# Substitutions in a nanobody designed against Blumeria hordei thioredoxin

Target, thioredoxin from Blumeria hordei: MVIHTITSLDGYRELVRNHERVVVQFTADWCGPCKTIAPKLQELSEEFKNIHFTSANVDHSLDLCAEFNIKSIPSFIAVKNGNKNGHIVGGSYSSLRQIIEDLARP

Starting nanobody, numbered sequentially: QVQLVESGGGLVRPGGSLRLSCAASGSIIINLIMGWYRQAPGKQRELVARIFVSGSTNYADSVKGRFTISRDNAKNAVYLQMNSLKPEDTAVYYCNAQDVGDPYYFYWGQGTQVTVSS

In silico complex, binder last:
């Protein structure tokens, strides 16, 4: 599995210290559109090997949701060198791919 | 836009009971996932109880058997009956609604204080 789970703001901070490019998916087990986009996120994680793909379950990571002002799921945050590089809401694959391509650029 | 207003908080002795109410407007609650969260001083906000569109419920382990979530579709309101209250139940209690779609949008009330102390 190339999608790593994070459960806390401290865990997130450790990740971005160790990885230049990070994607965080905000999700929940009971969220239909989250389940629909999940296979596509998995495919992207295999295509973009210079990006560390992560998942945060909102039932277990409300501090992280508050940090990024997450008001909906699925939501995705792109982080480059510890700084927010992109943010999308909803399960649009084309939007998700766009922010990941942008993140992957040198 | 869904607006949520909580009421029913207050000061109560250990072993006592309170009933929290959350009045919703801007959408009908039968189509929403409704829930109660709480935040104690110095702690993260945590789920207390949730009622899904289907009517199934979900409770934190710490409140099972003591708290009951219910809804009244005619009043467009959700309730949290809290029995056998303990000092550790002291927190601000927030009503939450989730509009099922793509994405699922979260809506929060402003919170109501519950204090359990001698």
């Amino acid at each position: 599995m190339v999608i790593h789970t994070i459960t806390s703001l401290d865990g997130y901070r450790e990740l971005v210290r160790n990885h230049e490019r990070v994607v965080v998916q905000f999700t929940a087990d009971w969220c239909g559109p989250c389940k629909t986009i999940a296979p596509k996120l998995q495919e992207l994680s295999e295509e973009f090997k210079n990006i560390h793909f992560t998942s945060a379950n909102v039932d277990h990571s409300l501090d992280l949701c508050a940090e990024f002002n997450i008001k909906s799921i699925p939501s995705f945050i792109a982080v480059k060198n510890g700084n927010k590089n992109g943010h999308i809401v909803g399960g649009s694959y084309s939007s998700l791919r766009q922010i990941i391509e942008d993140l992957a650029r040198p | 836009q869904v607006q949520l207003v909580e009421s029913g908080g207050g000061l109560v002795r250990p072993g006592g009971s309170l009933r929290l109410s959350c009045a919703a407007s801007g959408s009908i609650i039968i189509n929403l996932i409704m829930g109660w969260y709480r935040q104690a001083p110095g702690k993260q906000r945590e789920l207390v109880a949730r009622i899904f569109v289907s009517g199934s419920t979900n409770y934190a382990d710490s409140v099972k058997g003591r708290f009951t979530i219910s809804r009244d579709n005619a009043k467009n309101a959700v309730y949290l009956q809290m029995n056998s209250l303990k000092p550790e139940d002291t927190a601000v209690y927030y009503c939450n609604a989730q509009d099922v779609g793509d994405p699922y949008y979260f809506y929060w009330g402003q919170g109501t204080q519950v204090t359990v102390s001698s």

All structures, and all gains or losses in binding, were computed rather than measured.

## R50→Y + G101→R + Y104→L

This mutant scored below the starting design. Originally, R50 in CDR2 lay against target W30 and formed a salt bridge with target D59, which tyrosine cannot do. In CDR3, G101 grazed target P33, while Y104 covered target W30, C31 and P33. The mutant had no reliable pose, and no substitution could be singled out.

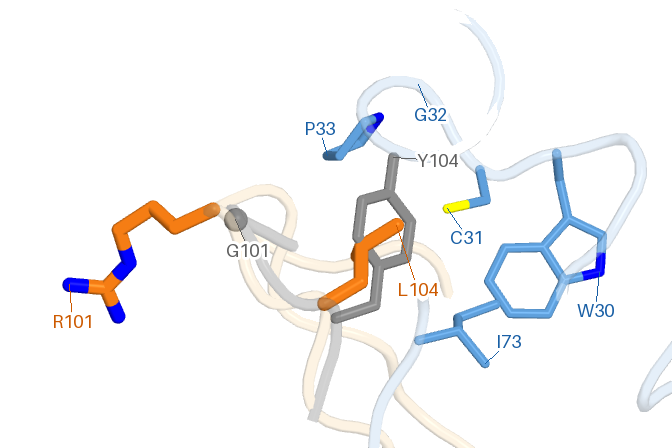
Y104→L and G101→R near target W30, P33 and I73, with old side chains gray, new ones orange and target residues blue. These views use one predicted model apiece and draw its polar contacts as dashes; a bond that most other predictions lack is treated as absent in the text.

## P103→L + Y104→F + Y105→F

These CDR3 substitutions reduced predicted binding. P103 had rested on target S72, I73 and G90, and Y105 on target S72. Losing proline's rigidity or either tyrosine hydroxyl may have mattered, but the new pose was too uncertain to tell.

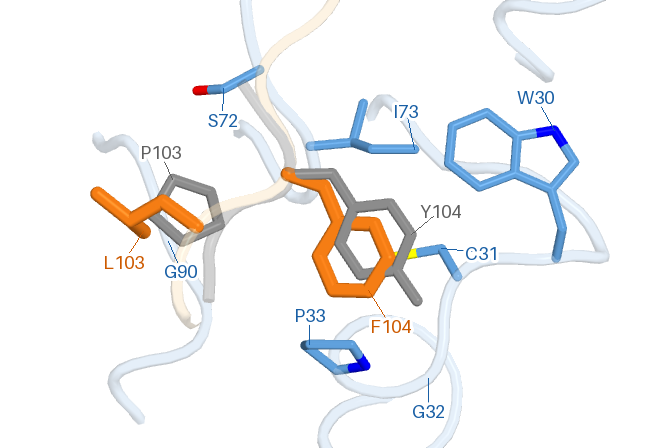
Y104→F and P103→L beside target W30, P33, S72 and I73.

## G101→P + Y105→F

The pair underperformed the starting design in silico and left the pose undefined. Proline may have denied CDR3 a backbone shape open to glycine, although its effect was not separated from that of the hydroxyl removed near target S72.

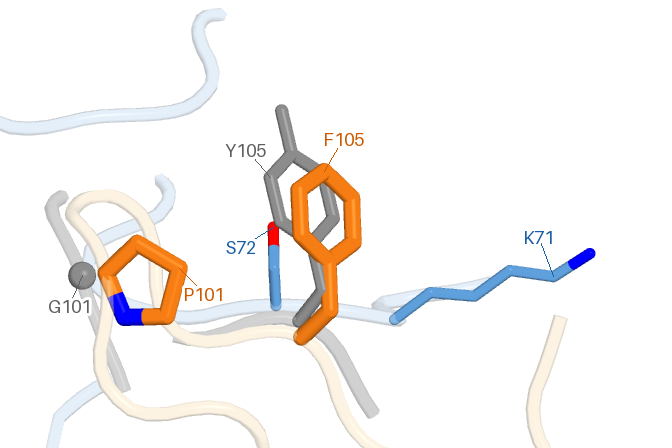
Y105→F and G101→P, with target K71 and S72.

## I28→D + D99→E + P103→V

This mutant scored above the starting design and became the current lead. Positions 28 (CDR1) and 99 (CDR3) made no stable target contact before or after. V103 kept proline's contact with target S72 and exchanged I73 and G90 for the target's strand residue V89, a suitable nonpolar partner. Binder F106 gained target V58, while binder D102 lost its packing on target P33 and its hydrogen bond to the target G91 backbone. CDR3 appeared to have resettled, though no single substitution could be credited.

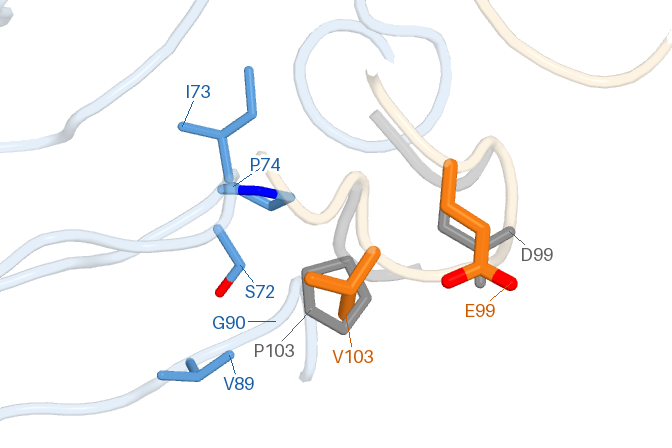
P103→V and D99→E, with target S72, I73, V89 and G90.

## V103→A

With V103→A alone, the modelled interaction became much weaker and no dependable pose remained. Valine had reached target S72 and V89, and alanine's methyl group was probably too small to fill that space.

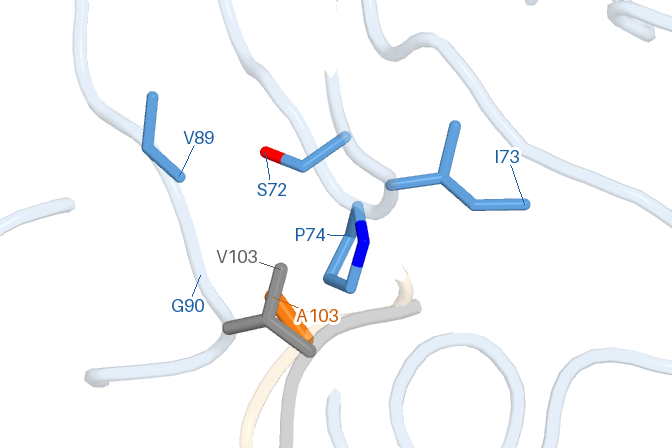
V103→A facing target S72 and V89.

## V103→M + Y104→R

This combination scored far below the current lead and could not be placed reliably. It put a long, flexible chain at the target V89 contact, and a positive charge where tyrosine had covered the largely nonpolar target W30, C31 and P33. Either could have been responsible.

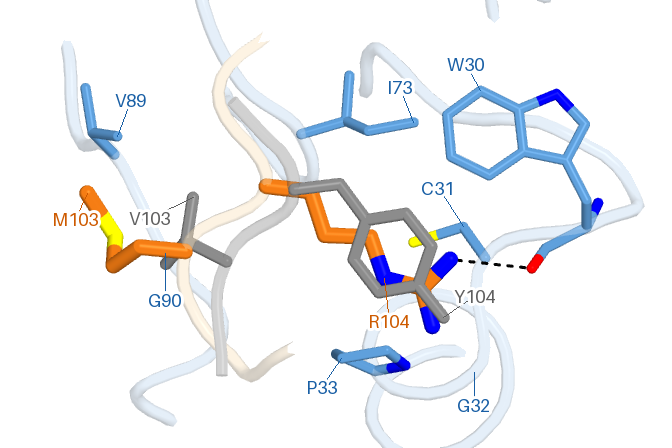
Y104→R and V103→M near target W30, C31, P33 and V89.

## R50→L

Predicted binding was sharply reduced by R50→L, and the pose became uncertain. Leucine could in principle lie against target W30 but could not pair with target D59, suggesting that arginine's charge and reach mattered.

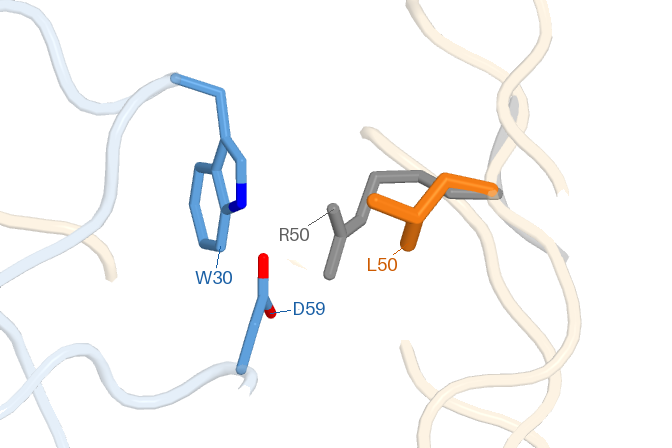
R50→L overlaid on the earlier design's pose, with target W30 and D59.

## G101→N + D102→A + Y104→R

The mutant underperformed the current lead by a wide margin in silico, with no settled pose. G101 and D102 had only brushed the target near P33. Y104 had packed closely there and shared a backbone hydrogen bond with target I73, making its replacement a plausible, though unisolated, cause.

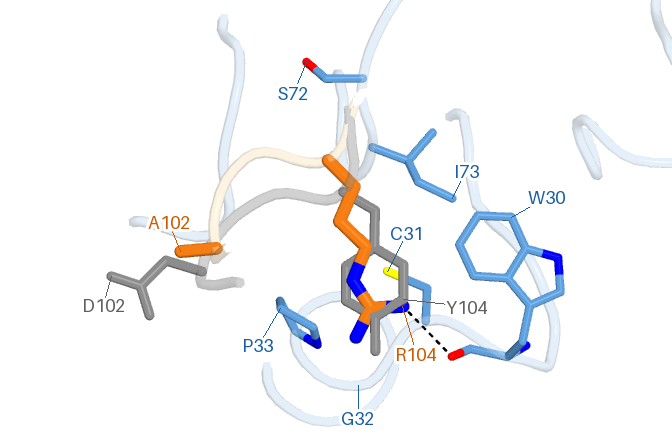
Y104→R and D102→A near target W30, C31, P33 and I73.

## N58→K + V103→I + Y105→I

Predicted binding was essentially unchanged, and the current lead was kept. Position 58 in CDR2 stayed clear of the target. I103, β-branched like valine, retained target V89 but lost S72. I105 only skimmed target K71 and S72, suggesting that tyrosine's packing on S72 was dispensable.

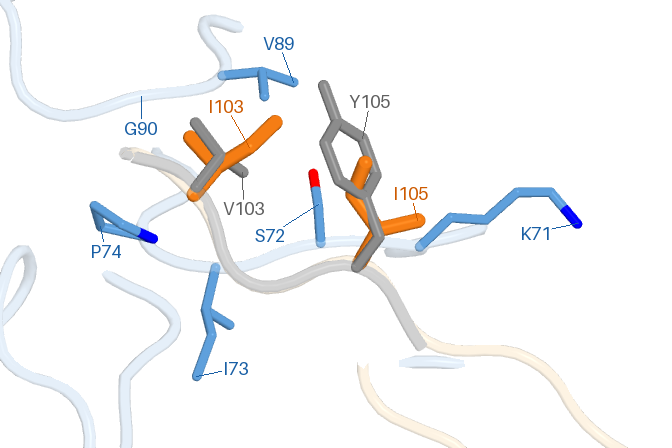
V103→I and Y105→I beside target K71, S72 and V89.

## D102→N + F106→K

The modelled interaction grew far weaker with this pair, and no reliable pose emerged. D102 was peripheral, whereas F106 in CDR3 had packed against target V58, K71 and I73 and hydrogen-bonded to K71 backbone to backbone. Lysine probably suited that greasy site poorly, although D102→N may have contributed.

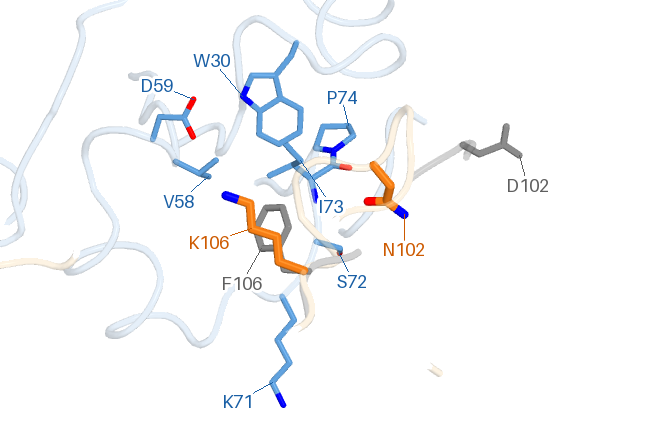
F106→K and D102→N overlaid on the earlier design's pose, with target V58, K71 and I73.

## F52→L + Y105→T

This mutant scored level with the current lead and was not retained. In CDR2, L52 lost phenylalanine's contact with target W30. T105 made only glancing contact with target K71 and S72, while binder V103 gained target I73. Neither aromatic ring appeared essential in this setting.

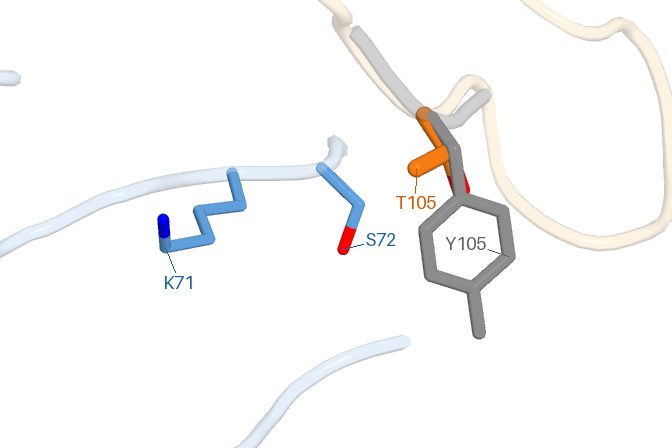
Y105→T next to target K71 and S72.

## F106→D

On its own, F106→D scored far below the current lead and gave no credible pose. It replaced the ring lying on target V58 and I73 with a short carboxylate that is costly to bury, supporting a need for nonpolar bulk here.

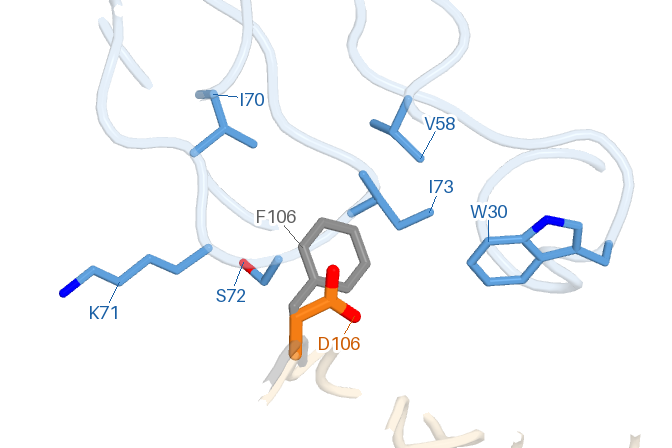
F106→D overlaid on the earlier design's pose, with target V58, K71 and I73.

## T57→L

T57→L improved predicted binding, and the mutant became the current lead. Neither residue at this CDR2 position made lasting contact with the target. Binder framework residue Q44 gained a hydrogen bond to the target L62 backbone, but the contacts did not explain how the substitution helped.

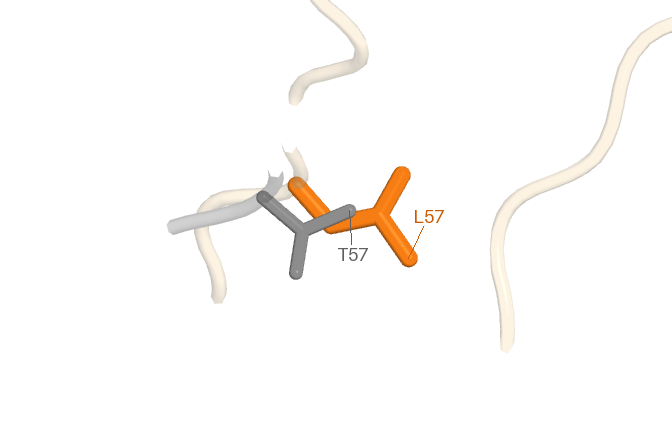
T57→L, with no target residue close enough to be drawn.

## V53→I + Q98→V

The pair greatly outperformed the current lead in silico and replaced it. Position 53 in CDR2 remained off the interface. In CDR3, V98 packed against target W30 as glutamine had, while binder F106 gained target W30 and binder Y105 gained target K71. Exchanging a polar amide for a compact hydrocarbon may have tightened packing around the tryptophan, but Q98→V was not tested alone.

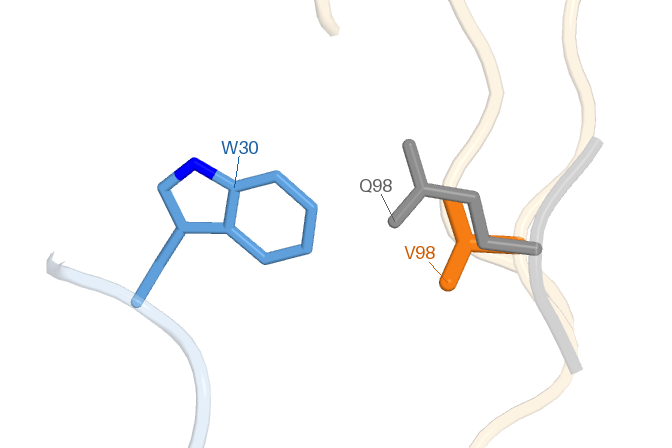
Q98→V against target W30.

## F52→I + F106→W

These substitutions greatly reduced predicted binding. Both positions lost contact with target W30. W106 added target I70 and S72 and kept V58, I73 and the backbone bond to K71, so broader contact was not sufficient. Because leucine had been tolerated at 52 in an earlier lead, the larger ring at 106 was the likelier cause, though this remained unconfirmed.

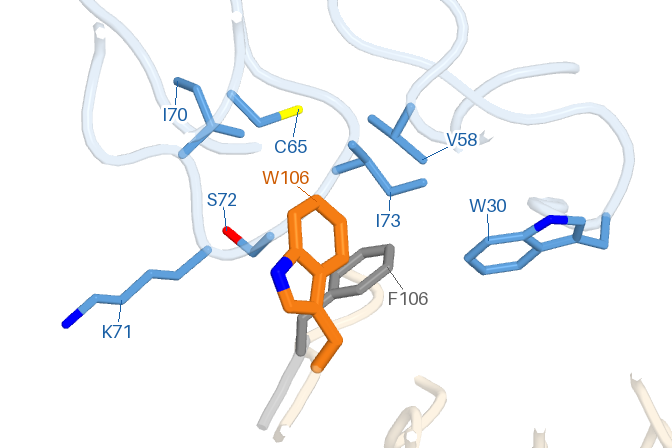
F106→W among target W30, V58, I70, K71 and I73.

## R50→S + Y105→Q

This mutant scored well below the current lead. S50 lost both target W30 and the salt bridge to target D59. Q105 traded packing on target K71 and S72 for a hydrogen bond to the K71 backbone. The earlier results at both positions pointed to the missing arginine as the main cost.

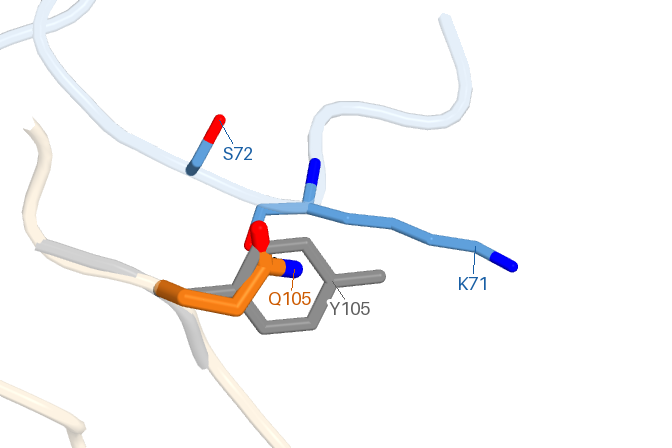
Y105→Q beside target K71 and S72.

## F52→Y

F52→Y left the modelled interaction about as strong as before, and the current lead was kept. Tyrosine lay against target W30 as phenylalanine had, and its hydroxyl brought no evident benefit.

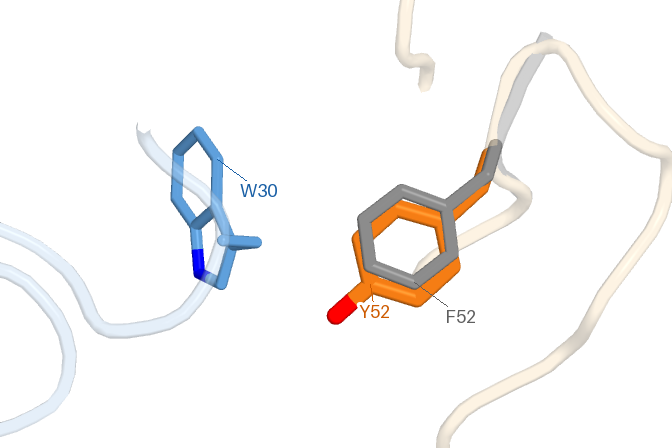
F52→Y against target W30.

## Final design

The best design carried I28→D + V53→I + T57→L + Q98→V + D99→E + P103→V. It scored far above the starting design, and its interface was predicted with confidence.

Final sequence: QVQLVESGGGLVRPGGSLRLSCAASGSDIINLIMGWYRQAPGKQRELVARIFISGSLNYADSVKGRFTISRDNAKNAVYLQMNSLKPEDTAVYYCNAVEVGDVYYFYWGQGTQVTVSS

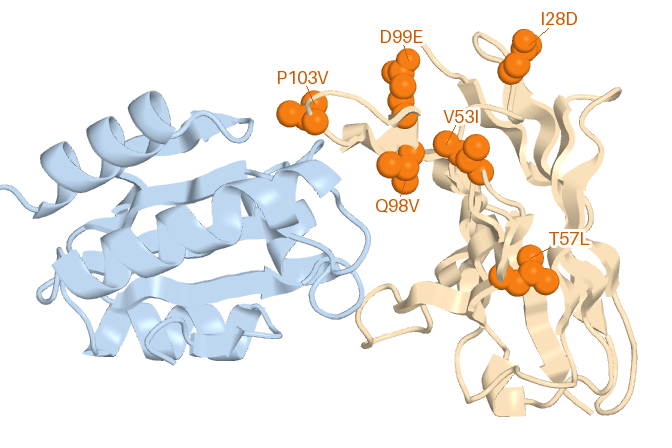
The final complex, with the target pale blue, the binder pale orange and side chains that differ from the start as orange spheres.

## What the predictions favored

The predictions favored surrounding target W30 with nonpolar and aromatic groups, supplied by binder I33, F52, V98, Y104 and F106, together with R50, which also paired with target D59. Binder Y104 and F106 additionally held the target's K71–I73 loop through backbone hydrogen bonds. Binder framework residues Y37, R45 and W108 packed on target L62, with Q44 hydrogen-bonding nearby, but none was varied.

The preferred binder side chains were arginine at 50, phenylalanine at 106 and a medium, branched hydrocarbon at 103, either valine or isoleucine. Valine at 98 accompanied a large predicted gain. Positions 52 and 105 were more permissive, accepting leucine or tyrosine and isoleucine or threonine, respectively.

The predictions argued against removing R50, shrinking 103 to alanine and placing a charge, or probably tryptophan, at 106. Every mutant that replaced G101 or Y104 also underperformed in silico, so both were best kept, although neither was changed alone.